# A helical minibinder against a BLUF domain protein

A tyrosine on one of the target's helices marked this binding site, and the starting design, an 86-residue minibinder, approached it with two helices of its own. The target was a BLUF domain-containing protein from Methylophaga thiooxydans. Every structure and binding outcome described here came from computation, not experiment.

Target sequence: MYLVSLVYASTKSPDWCDNDIYEILTHAEAYNSQSDITGVLCFNGEIFLQCLEGSRSVINALYRKIQNDKRHDNVMLLDYKEISERSFNEWNMLYIPVSNVDDVTTFRQPDNTAFDPFRMRGASALGLCRELASVVPSHV

Starting binder sequence: SKEQEIKIKEAKALDEIRILYILSLLFAKRGDERAEKIKREIERRLKRLRKKDPEIFKMLEEFVKKHGKESAKVLQKFIIELVLSN

Computed backbone of the complex, before any changes:
Amino acid sequence: MYLVSLVYASTKSPDWCDNDIYEILTHAEAYNSQSDITGVLCFNGEIFLQCLEGSRSVINALYRKIQNDKRHDNVMLLDYKEISERSFNEWNMLYIPVSNVDDVTTFRQPDNTAFDPFRMRGASALGLCRELASVVPSHV
Amino acid sequence: SKEQEIKIKEAKALDEIRILYILSLLFAKRGDERAEKIKREIERRLKRLRKKDPEIFKMLEEFVKKHGKESAKVLQKFIIELVLSN
């Protein structure tokens, strides 16, 4: 069984409603729990960045569902690799509203560019997300 | 609906508090003095919430008391249920 990590970015659809993010999170919690998927979803009100971890077959199936989800546009795969351990093990889906707390939750690039996963180094964005997830205890 | 809009606005405010709490833990672990700035911001936001919606503040307070350092994880689920449940 291969454990893989998949990272993608996308934009919200033109038909987006404010509660759609909570519908996505509800579906992700249920689906990911049943399928042994963990991950993080960052959203700034326009652009999504998501990292998904799980078995190779399950992650590929989920990515196809995301590509066909009418709430996502411009879905772009940023990284796909085999991993030896999970980064978001305690999170079926950790949600990070990126722009809401800009003063203290910044995904700043060296050139001071705003959050744009299509243009930023994914490692920097995911590194912060991994650190945020790591401070939540796994068993307490 | 107007009721749903109010729920979403409160959910966004609670999500901001949740992320600030996670950040405070991170900066405290790093020994970064921004942890204290974040704690004061959380307190400021909680004070506003108490005035605006005392019942949701009480529910949030009970979650934090019951779950301690796990409150950020459980609070995400609480916020989702708040928006989507009847």

Binder helix 1 ran from target Asp18 and Tyr22, across the strand at Tyr95 to Pro97, to the helix bearing Glu131 and Val135. Helix 4 met Tyr22 and the stretch from Glu90 to Tyr95. Each variant was compared with the parent sequence, the best design up to that point. Swapped residues always belong to the binder, and the residues they touch to the target.

## Target Tyr22 and the Glu131 helix

The first variant combined Ile38 to Val with Ile79 to Met. Ile38 had grazed Val104, while Ile79 had rested against Tyr22. The variant was predicted to bind worse. Val38 made no steady contact and Met79 only brushed the tyrosine, although binder Arg18, Lys29 and Arg30 gained packing. Flexible methionine may have supported the ring less well than branched isoleucine.

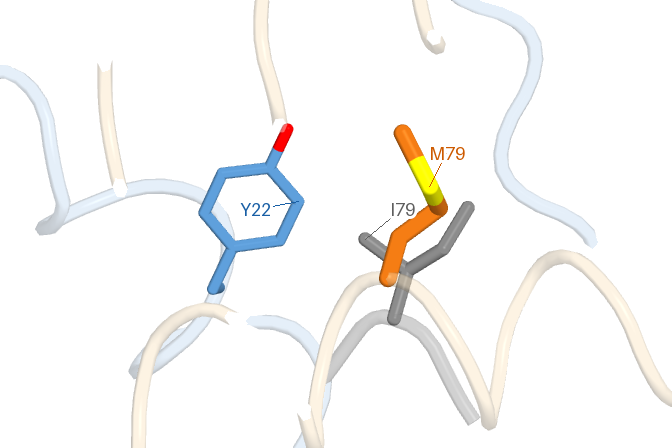
Ile79 to Met beside target Tyr22, with the old side chain gray, the new one orange and target residues blue. Each close-up shows one of several predicted models, with close polar atoms joined by dashes; the discussion ignores those that don't recur across predictions.

Leu26 to Phe was then paired with Phe27 to His. Leu26 had packed against Glu131 and Val135, whereas Phe27 had no stable partner. Predicted affinity was lower. No reliable binding pose emerged, so crowding by the larger ring at position 26 was only a possibility.

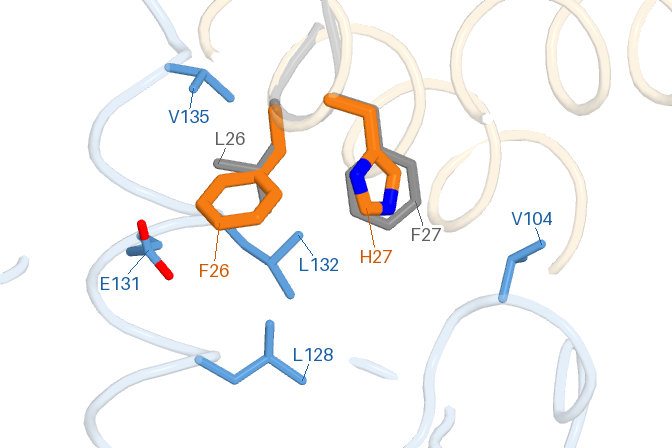
Leu26 to Phe and Phe27 to His, overlaid on the parent's pose, near target Val104, Glu131 and Val135.

Another variant revisited that leucine with Leu26 to Met, adding Lys73 to Ile. Lys73 had formed a salt bridge and a backbone hydrogen bond with Glu90 and packed on Trp91. A large predicted loss followed, and the binder could not be placed with confidence. An isoleucine side chain can make neither polar bond, which may have contributed.

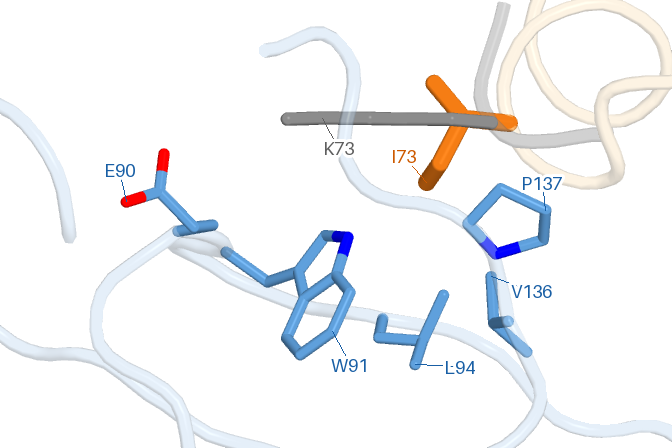
Lys73 to Ile beside target Glu90 and Trp91.

Glu16 to Met, at a residue that had touched Asn100 and Val101, was tried with Leu26 to Phe at the Glu131 and Val135 contact. This variant ranked far lower and lacked a dependable pose. The phenylalanine was again a suspect, though removing a charge at the edge of the site could also have mattered.

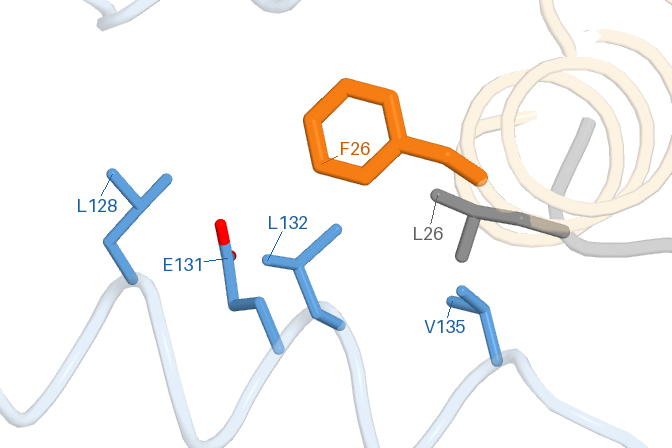
Leu26 to Phe among target Leu128, Glu131, Leu132 and Val135.

## The Tyr95 strand and its flanks

Ile38 to Ala, Gln76 to Lys and Val83 to Ala came together. Ile38 had skimmed Val104, Val83 had packed on Tyr22, and Gln76 had lain against Tyr95 while hydrogen bonding to the backbone of Met93 and Tyr95. The modelled interaction became much weaker, with no clear pose. A glutamine amide can both donate and accept hydrogen bonds along a strand edge; lysine only donates, and probably could not stand in.

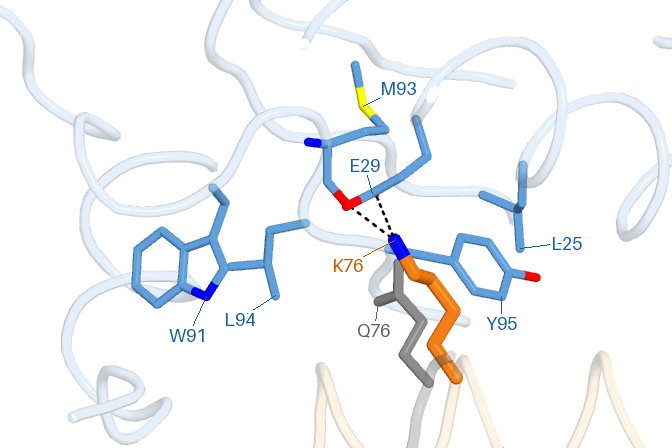
Gln76 to Lys near target Met93, Leu94 and Tyr95.

The next swaps were Leu26 to Phe, Lys37 to Thr and Ile79 to Val. The two hydrophobic residues had covered Val135 and Tyr22, respectively, while Lys37 had no lasting contact. The variant was predicted to bind far worse, and its placement was uncertain. Both flanks of the interface may have fitted less closely, with added bulk on one and a shorter side chain on the other.

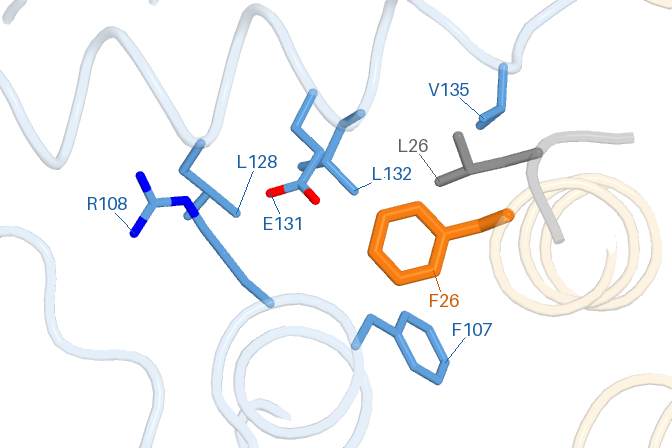
Leu26 to Phe near target Phe107, Glu131, Leu132 and Val135.

Arg30 to Ala, Ile38 to Ala and Arg45 to Phe altered a salt bridge to Glu131 and faint contacts with Val104 and Asn100, respectively. Predicted affinity was much lower. Without a trustworthy pose the cause remained open, but alanine could not have paired with the glutamate's charge.

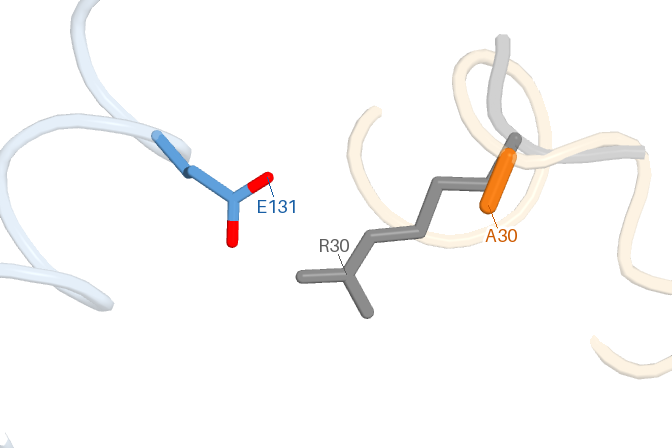
Arg30 to Ala, overlaid on the parent's pose, opposite target Glu131.

Leu20 to Asp and Val83 to Leu changed residues that had packed on Val101 and Tyr22, respectively. The result was a predicted loss. Leu83 reached both Tyr22 and Thr26, but Asp20 held no steady contact, and the binder shifted, trading several contacts elsewhere. A carboxylate was probably a poor neighbour for the nonpolar valine.

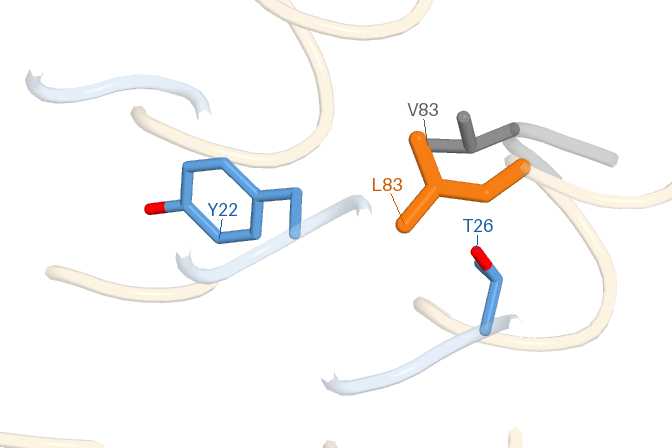
Val83 to Leu beside target Tyr22 and Thr26, with the parent overlaid on the variant's pose.

## The rim of the site

Lys12 to Met was combined with Lys29 to Val. Lys12 had formed a salt bridge with Asp18, and Lys29 had lightly touched Ser134 and Val135. The variant ranked much lower, and no convincing complex was modelled. Two surface charges had gone, and valine tends to be unfavorable in helices, but neither explanation could be confirmed.

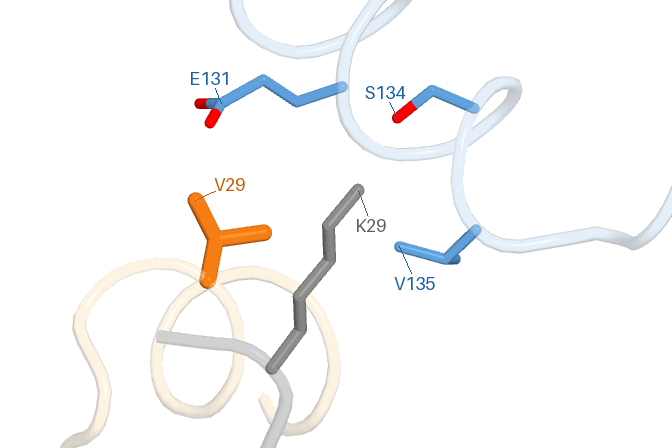
Lys29 to Val, overlaid on the parent's pose, near target Glu131, Ser134 and Val135.

Lys69 to Arg, at a loop position without a regular partner, accompanied Val83 to His at the Tyr22 contact. The modelled interaction weakened. Arg69 grazed His139 and Val140, and His83 packed on and hydrogen bonded to Tyr22. However, binder Ala11 lost its packing on that tyrosine and Asp15 its hydrogen bond, suggesting that the new bond came at the expense of existing contacts.

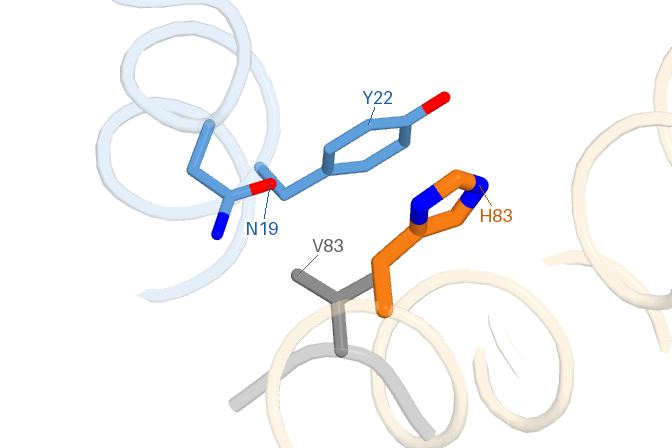
Val83 to His beside target Asn19 and Tyr22.

Ile38 to Ala and Glu70 to Tyr involved only marginal contacts, the former with Val104 and the latter with Pro137 and His139. This pair was predicted to bind worse. The binder adopted a different pose, with Ala38 just reaching Phe107 and Tyr70 finding no stable partner. These contacts did not explain the loss.

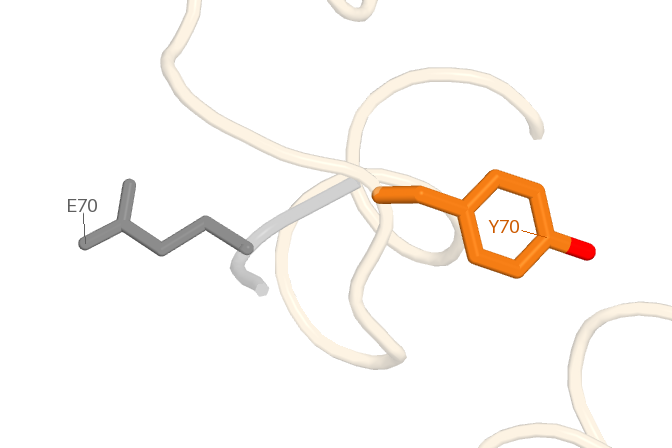
Glu70 to Tyr, with the parent overlaid on the variant's pose and no target residue near enough to draw.

## Around Pro97 and Asp18

Arg18 to Asn was tried with Ile80 to Thr. Arg18 had hydrogen bonded to the backbone of Tyr95, and Ile80 had packed on target Leu25 and Thr26. Predicted affinity fell sharply, leaving no credible pose. Asparagine was perhaps too short to reach the strand, and threonine too small and polar to cover the leucine.

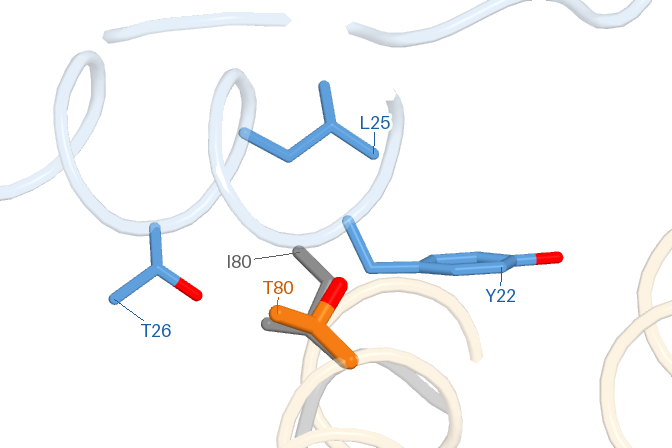
Ile80 to Thr near target Tyr22, Leu25 and Thr26.

Ile19 to Phe was joined by Lys73 to Arg. Ile19 had lain on Ile96 and Pro97, while Lys73 had engaged Glu90 and Trp91. The variant was predicted to bind better and became the parent sequence. Phe19 kept both contacts and extended to Val98 and Ser99. Arg73 retained the backbone hydrogen bond and the Trp91 packing, but not the salt bridge. Broader coverage by the aromatic ring was a plausible cause, although neither swap was tested alone.

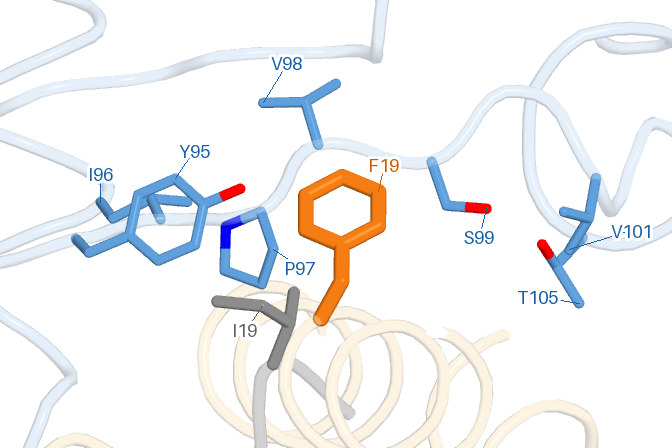
Ile19 to Phe against target Ile96, Pro97, Val98 and Ser99.

Ile8 to Leu, Ile38 to Val and Ala72 to Gln followed. In the new parent, these residues had packed on Asp18, Thr105 and Trp91, respectively. The modelled interaction grew stronger, and all three swaps were carried forward. Leu8 spanned Asp18, Asn19 and Tyr22, Gln72 reached Val136, and Val38 only skimmed Thr105. Binder Lys29 gained packing on Val135, while Lys12 lost its salt bridge. Wider packing at positions 8 and 72 may have outweighed that loss.

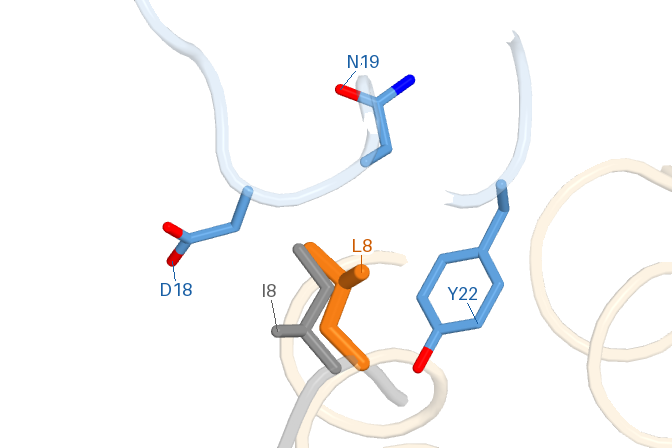
Ile8 to Leu beside target Asp18, Asn19 and Tyr22.

## Along binder helix 4

Arg73 to Lys was paired with Leu84 to Asn. Arg73 had bonded to the Glu90 backbone and packed on Trp91, and Leu84 had covered Tyr22 and Glu23. The variant ranked lower. Lys73 made the same contacts as arginine, whereas Asn84 exchanged its packing for a hydrogen bond to Thr26. Lost nonpolar cover on the tyrosine seemed the likelier cause, though the swaps were not separated.

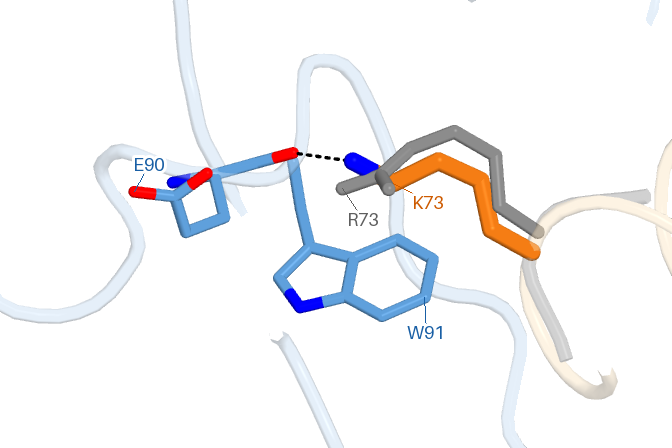
Arg73 to Lys beside target Glu90 and Trp91.

Asp15 to Gly, Lys52 to Arg and Gln76 to Met were made together. Asp15 had hydrogen bonded to Tyr22 and touched Pro97, Lys52 had no consistent contact, and Gln76 had bonded to the Met93 and Tyr95 backbone. The predicted loss was large, and the pose could not be resolved. Neither glycine nor methionine could reproduce those side-chain hydrogen bonds, and glycine may also have loosened helix 1.

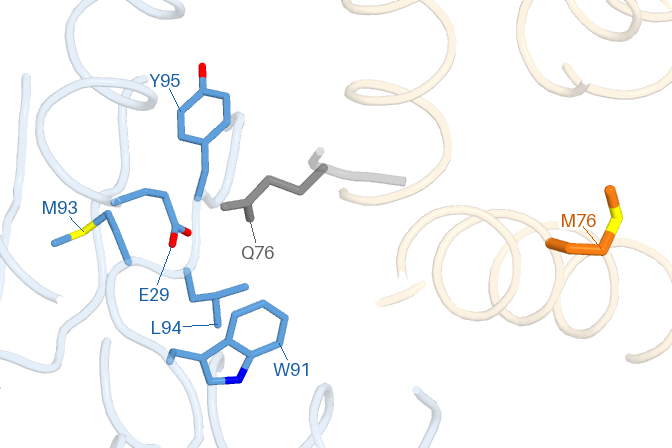
Gln76 to Met, overlaid on the parent's pose, near target Met93, Leu94 and Tyr95.

## The interface as a whole

The best design carried Ile8 to Leu, Ile19 to Phe, Ile38 to Val, Ala72 to Gln and Lys73 to Arg. It ranked far higher than the start, with a confidently predicted interface.

Final binder sequence: SKEQEIKLKEAKALDEIRFLYILSLLFAKRGDERAEKVKREIERRLKRLRKKDPEIFKMLEEFVKKHGKESQRVLQKFIIELVLSN

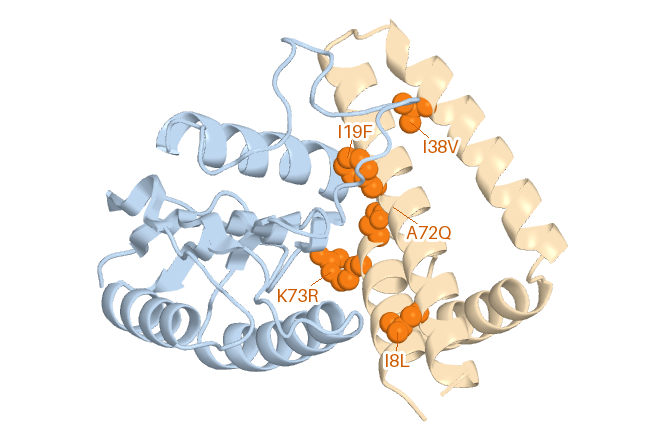
The final complex, with the target pale blue, the binder pale orange and side chains that differ from the start as orange spheres.

Because swaps always came in groups, preferences at single positions remained inferences. The predictions favored surrounding target Tyr22 with aliphatic side chains (binder Leu8, Ala11, Ile79, Val83 and Leu84) and a hydrogen bond from Asp15, with Ile80 covering target Leu25. Along the target strand, they favored an aromatic residue at position 19 and backbone hydrogen bonds from Arg18 and Gln76, with a long, basic side chain at 73 reaching Glu90. At the Glu131 helix, they favored Leu26 for packing, Arg30 for a salt bridge and Gln72 against Val136. Changes to avoid, on these predictions, were phenylalanine or methionine at 26, polar residues at 20, 80, 83 or 84, and removal of the groups that bonded to the target's backbone.